# Substitutions in a nanobody directed at neutral endopeptidase

The target is neutral endopeptidase from Bradyrhizobium.

Target sequence: MSDPVSTIFEKASVKQGTEMTEAILSIDAFIEGNNQRAPLQIIVFAPERTDQSEYACLVRAPSLLGPDKLIYGIDQEQAKSLAIGFVKRLLKDKRLVDGSGKALKF

Starting nanobody, numbered sequentially: EVQLVESGGGLVQAGESLRLSCAASGSTSGIPIYGWYRQPPGKQREGVAAITKSGRTKYAESVKGRFAISKANAKNTVYLQMNSLRPEDTAVYYCKVDVYVDRYWGQGTQVTVSS

Backbone model:
């Protein structure tokens, strides 16, 4: 079976509890610094409509954020764009590598 | 941190107009979304209008054609022009900004529309 993926995927199915949900971004990688590698998992879930007619993407990044966070947008496209932009801001100035230490671009 | 101050609420008769203002201060560079919400008496807060940084707008169906959201980027201020007001528009109106994971609300301004 496939190993845990130390790469970046767009549009993937992700288990959340016992249900499969759609992710629009999935990063399973490492942050490298000072000759150490720390595991990194980031998942951005597909935007969902809120009770107030907004859209929100759930962002899961336990090592960087702790609890899950919501990113709101006026519509699906803006929520997605803002959530991906937020992940880029989280990873600004960080060196991402795969399990072999090869640099990953995001 | 963003602080929001609403103004422009009041008592008006049906058919009249009001213009609400929301001045944002603090870390206001690049706010992606401003929104207006309202809470009618005895009801849950509901979305009224929103405007993005690029100027795209969205309206609740009940206010389309009567309300207009706009912003003055140089003043970090968002406006809600409310025309043809009806008694059912009576509510406390709130300004909101979203900055990624952070949501900021104003304290609200009362709008009362009498028949």
């Amino acid at each position: 079976m496939s190993d845990p993926v130390s790469t970046i995927f767009e549009k993937a199915s992700v288990k959340q509890g016992t249900e499969m949900t759609e992710a629009i971004l999935s990063i399973d990688a490492f942050i490298e610094g000072n000759n150490q590698r720390a595991p990194l998992q980031i998942i951005v879930f597909a935007p969902e409509r809120t009770d107030q007619s907004e859209y929100a993407c759930l962002v899961r990044a336990p090592s960087l954020l702790g609890p899950d966070k919501l990113i709101y947008g006026i519509d699906q496209e803006q929520a997605k764009s803002l959530a991906i932009g937020f992940v880029k801001r989280l990873l600004k100035d960080k060196r991402l590598v795969d399990g072999s230490g090869k640099a990953l671009k995001f | 941190e963003v602080q929001l101050v609403e103004s422009g609420g009041g008592l008006v008769q049906a058919g009249e107009s009001l213009r609400l203002s929301c001045a944002a201060s603090g870390s206001t560079s690049g706010i992606p979304i401003y929104g207006w919400y309202r809470q009618p008496p005895g009801k849950q807060r509901e979305g009224v209008a929103a405007i993005t940084k690029s100027g795209r707008t969205k309206y609740a169906e009940s206010v389309k054609g009567r309300f207009a959201i706009s912003k003055a980027n140089a003043k970090n201020t968002v406006y809600l022009q409310m025309n043809s007001l009806r008694p059912e528009d009576t509510a406390v109106y709130y300004c909101k900004v979203d900055v990624y994971v952070d949501r900021y609300w104003g304290q609200g301004t009362q709008v009362t529309v009498s028949s």

Every structure and every effect on binding described here is computed, not measured.

## T57M

The starting nanobody is the first template, the best design so far, against which a variant is judged. Its Thr57, in CDR2, only grazes target Ile74. With T57M, the binder is expected to bind much as before. Met57 finds no lasting contact, which probably explains the indifference, and the template keeps threonine.

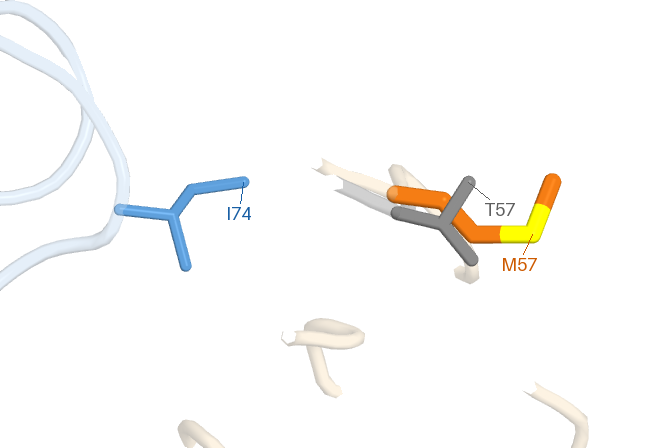
T57M beside target Ile74, with the old side chain in gray, the new one in orange and the target in blue. Dashes in these pictures mark polar contacts in a single prediction; some don't hold up in repeat predictions, and the text doesn't count them.

## P32N

Binder Pro32, in CDR1, rests against target Leu82 and forms a backbone hydrogen bond with target Gln78, both helical residues. Think of P32N as a predicted upgrade to binding; this variant becomes the template.

Asn32 keeps the Leu82 contact but loses the hydrogen bond. Elsewhere, binder Ile33 now reaches target Ile74, and binder Tyr100 reaches target Ile71. Removing the rigid proline ring may let the binder settle more closely.

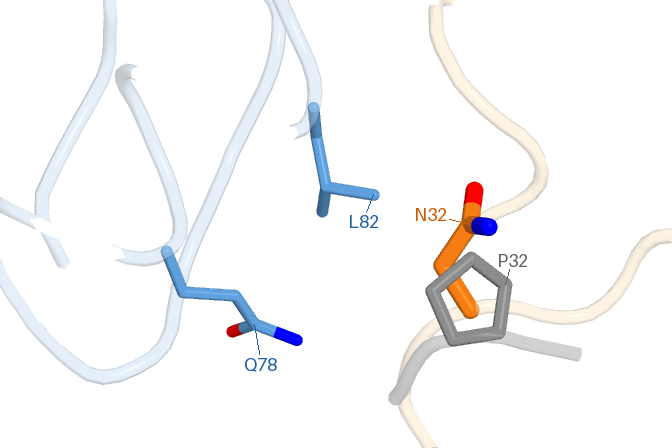
P32N with target Gln78 and Leu82.

## R56K

In CDR2, Arg56 lies against target Ile74 and forms a salt bridge with the neighboring Asp75. If R56K is made, the template is expected to remain the better binder. Lys56 retains both interactions, so the contacts do not explain the loss, although arginine's broad guanidinium group may hold the carboxylate better.

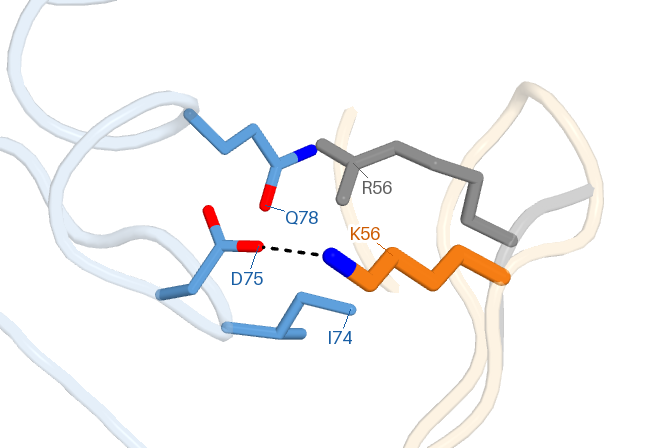
R56K with target Ile74, Asp75 and Gln78.

## I33L

Ile33 of CDR1 touches target Gly73, Ile74 and Gln78. Under I33L, the modelled strength of the interaction is essentially undisturbed, and the template stands.

Leu33 trades Gln78 for target Glu54 and Tyr72. Other binder residues gain contacts, but binder Lys58 loses its hydrogen bond to the Ile74 backbone. These changes plausibly cancel.

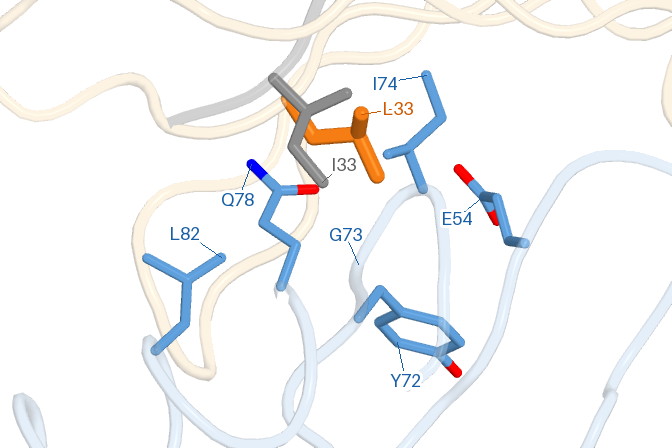
I33L with target Glu54, Tyr72, Gly73, Ile74, Gln78 and Leu82.

## R103W

Arg103 of CDR3 pairs with target Glu54 and leans on target Tyr72, both in strands. Following R103W, the binder is predicted to bind far more weakly, so arginine stays. The variant cannot be placed reliably on the target. Tryptophan has no charge to offer Glu54, a likely cause.

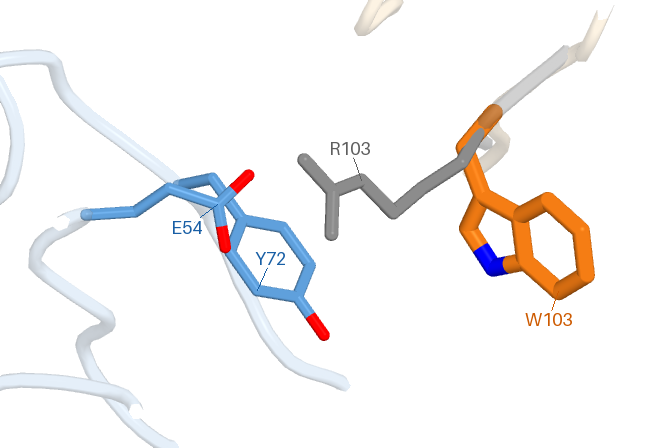
R103W laid onto the template's pose, with target Glu54 and Tyr72.

## R103F

R103F replaces the same arginine, partner of target Glu54 and Tyr72, with a smaller aromatic group. The computed verdict is a large loss, and the variant is dropped. Its binding geometry is again uncertain, but the result suggests that tryptophan's bulk is not the whole problem.

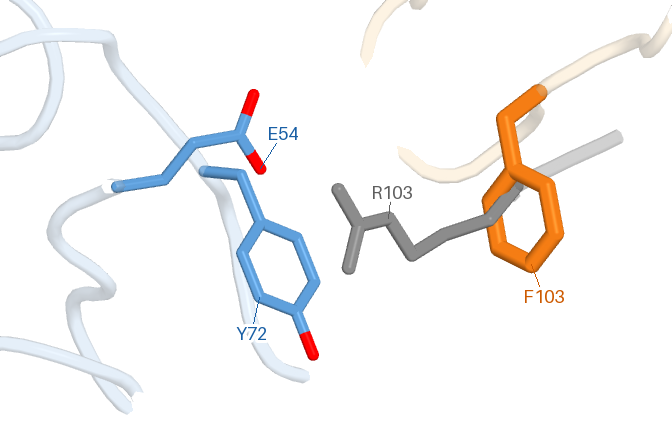
R103F with target Glu54 and Tyr72.

## K96S

Lys96 of CDR3 makes another salt bridge to target Glu54. With K96S, the binder is predicted to bind less avidly, and lysine is retained.

Ser96 has no stable target contact, and binder Lys58 loses its hydrogen bond to target Ile74. Binder Glu61 gains a backbone hydrogen bond to target Gln52, and binder Asp98 no longer sits near the like-charged Glu54. Apparently neither repays the lost interactions.

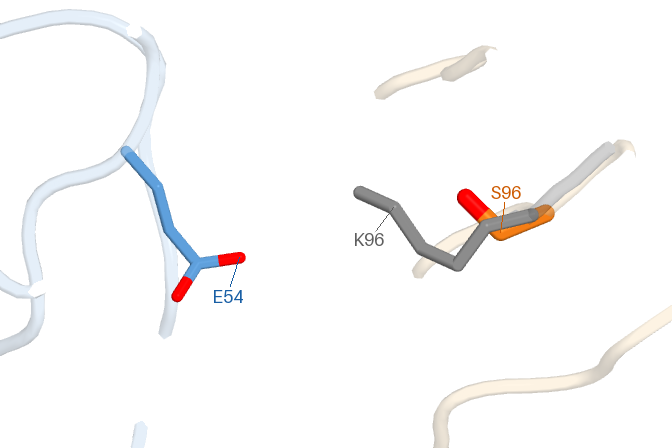
K96S with target Glu54.

## R56G

Glycine at binder position 56 removes the side chain that engages target Ile74 and Asp75. Think of R56G as a severe downgrade to predicted binding; it is not carried forward.

Gly56 makes no steady contact, and the nanobody shifts. Binder Lys58 takes over the Asp75 salt bridge, while CDR1 loses its packing against target Gly73, Ile74 and Leu82. Arg56 therefore seems to help orient the whole binder.

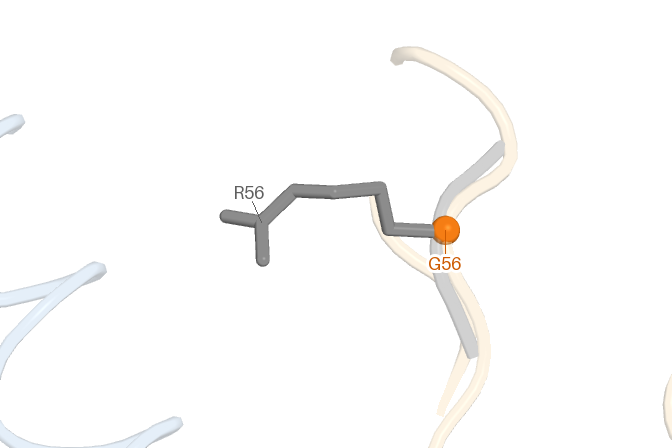
R56G, with the template laid onto the variant's pose.

## R103V

R103V puts a small, branched side chain where the binder's arginine meets target Glu54 and Tyr72. If it is made, the template is predicted to remain the better binder by far. No dependable pose emerges. Three hydrophobic replacements of different sizes fare alike, which points to a need for arginine's charge and reach.

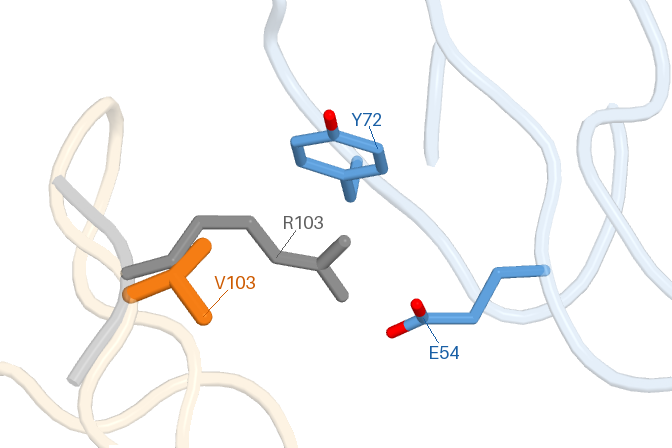
R103V with target Glu54 and Tyr72.

## N32Y

The template's Asn32 touches target Leu82. Due to N32Y, the modelled interaction is undermined, and asparagine stays. Tyr32 still meets Leu82, but binder Ile33 and Arg56 lose target Ile74, and binder Thr52 loses target Gln78. The large ring may push these neighbors away from the surface.

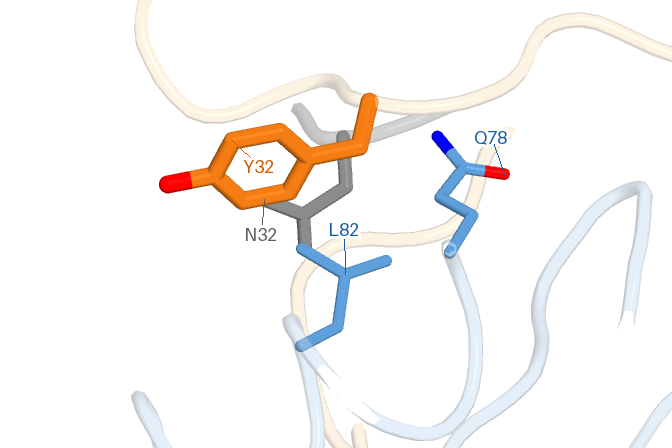
N32Y with target Gln78 and Leu82.

## K58L

Lys58 of CDR2 lies along target Ile74 and hydrogen-bonds to the target backbone at Ser53 and Ile74. Following K58L, binding is expected to be much weaker, so lysine remains. Leu58 preserves the packing, but its side chain cannot donate hydrogen bonds, suggesting that lysine's amino group is what matters.

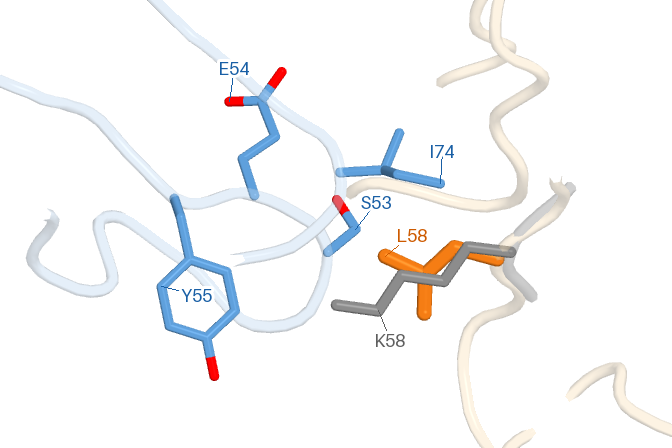
K58L with target Ser53, Glu54, Tyr55 and Ile74.

## V101F

V101F enlarges a CDR3 valine nestled among target Lys69, Ile71 and Phe86, where a strand meets a helix. The predicted verdict is a heavy loss, and valine is kept. Phe101 touches the same residues, so the contacts give no explanation; the ring may simply fit the space poorly.

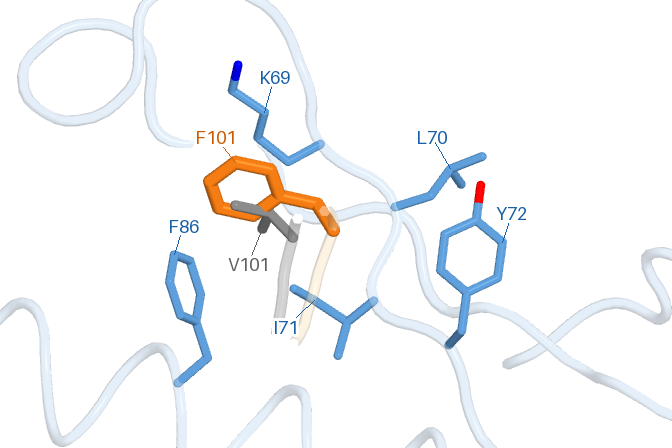
V101F with target Lys69, Leu70, Ile71, Tyr72 and Phe86.

## I33T

Binder Ile33 still lies against target Gly73, Ile74 and Gln78. With I33T, the binder is predicted to bind more avidly, and this variant, which also carries Asn32, becomes the template.

Thr33 exchanges that packing for a hydrogen bond to Gln78. Threonine keeps isoleucine's branched shape but is smaller and bears a hydroxyl, which probably suits the glutamine amide better than isoleucine or leucine can.

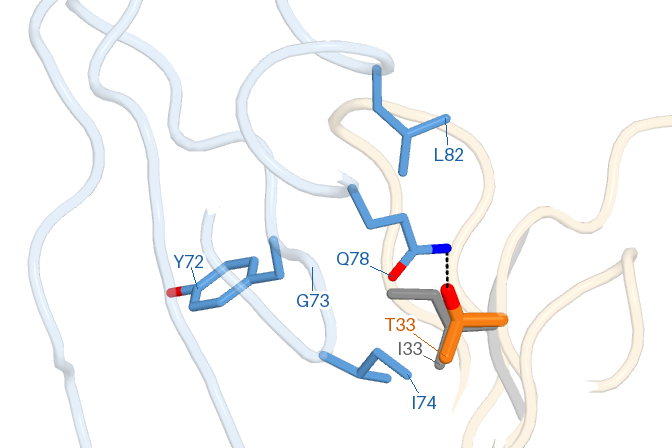
I33T with target Tyr72, Gly73, Ile74, Gln78 and Leu82.

## V101Y

Tyrosine now replaces binder Val101, which contacts target Lys69, Ile71 and Phe86. Think of V101Y as a major downgrade in modelled binding; the template is unchanged.

Tyr101 extends to target Leu82 and Arg89 and makes backbone-involving hydrogen bonds with Lys69 and Phe86. However, binder Thr52, Lys58 and Tyr100 lose their packing against target Gln78, Ile74 and Ile71, respectively. As with phenylalanine, the ring seems too large, whatever new contacts it brings.

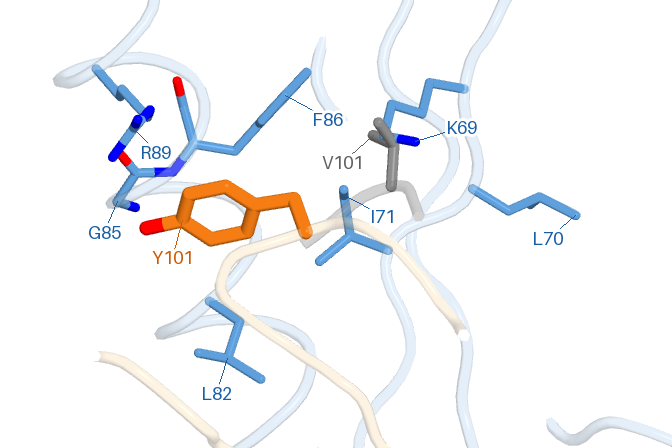
V101Y with target residues including Lys69, Ile71, Leu82, Phe86 and Arg89.

## Y59F

Tyr59 of CDR2 has no persistent contact with the target. If Y59F is made, the template is expected to be roughly matched, so tyrosine stays. Phe59 is equally uninvolved, and the missing hydroxyl presumably contributes little to the interface.

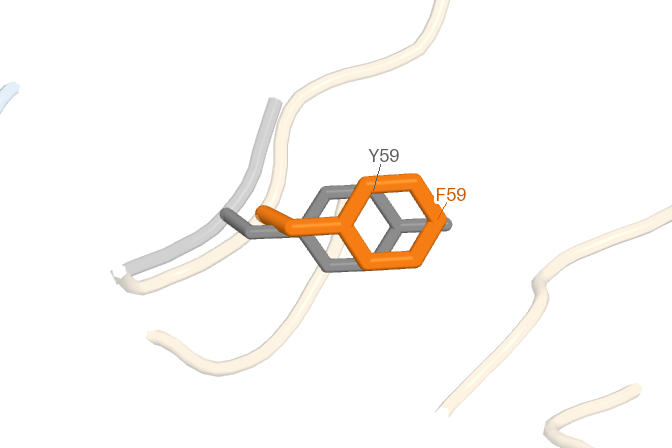
Y59F, with no target residue near enough to draw.

## K96R

K96R keeps the positive charge with which binder Lys96 pairs with target Glu54. Due to this substitution, the predicted interaction is weakened, and lysine is retained.

Arg96 preserves the salt bridge, and binder Arg103 even gains a hydrogen bond to target Tyr72, so the contacts leave the loss unexplained. Taken with K96S, it suggests that shape matters here as well as charge.

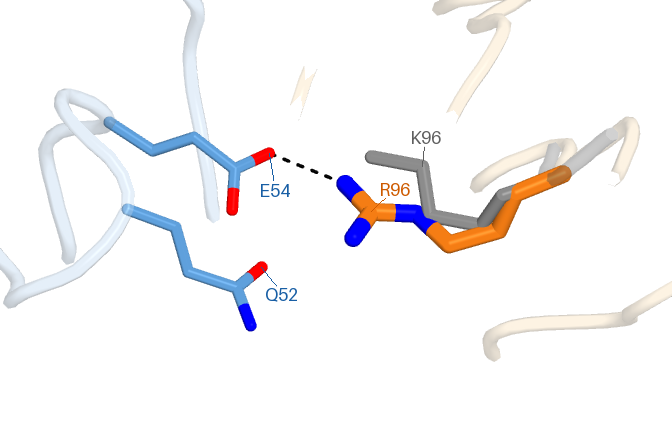
K96R with target Gln52 and Glu54.

## Y100F

Tyr100 of CDR3 spreads across target Ile71, Leu82, Phe86 and Arg89. Following Y100F, the binder is computed to bind about as strongly as before, and the template keeps tyrosine. Phe100 holds all these contacts except Leu82, implying that the ring does most of the work.

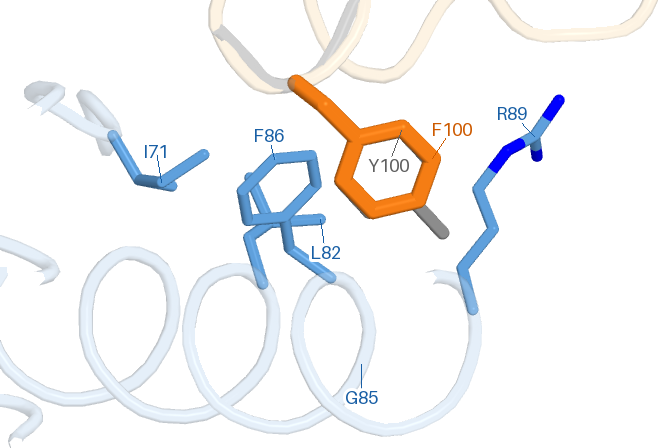
Y100F with target Ile71, Leu82, Gly85, Phe86 and Arg89.

## The resulting design and what the target favors

The best design carries P32N and I33T. It is predicted to bind far better than the starting nanobody, with moderate confidence in the modelled interface.

Final sequence: EVQLVESGGGLVQAGESLRLSCAASGSTSGINTYGWYRQPPGKQREGVAAITKSGRTKYAESVKGRFAISKANAKNTVYLQMNSLRPEDTAVYYCKVDVYVDRYWGQGTQVTVSS

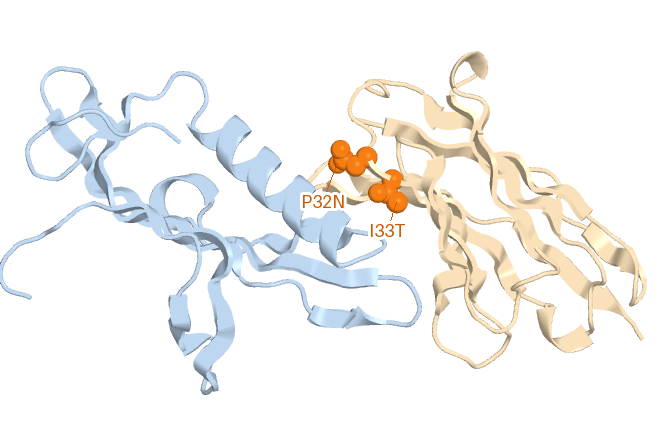
The final complex, with the target in pale blue, the binder in pale orange and the substituted side chains as orange spheres.

The predictions favor positive side chains facing the target's acidic residues: binder Lys96 and Arg103 at target Glu54, and binder Arg56 at target Asp75. Binder Lys58 adds a hydrogen bond to the target backbone. Every uncharged replacement tried at these positions lowers predicted binding, as does exchanging lysine and arginine at 56 or 96.

Against the hydrophobic patch around target Ile71 and Phe86, the models prefer a compact valine at binder position 101 and accept either tyrosine or phenylalanine at 100. Near target Gln78 and Leu82, they favor small polar residues in CDR1, asparagine at 32 and threonine at 33. The substitutions tried at binder positions 57 and 59 make little difference. Above all, the predictions argue against removing the charged anchors and against placing aromatic rings at binder positions 32, 101 or 103.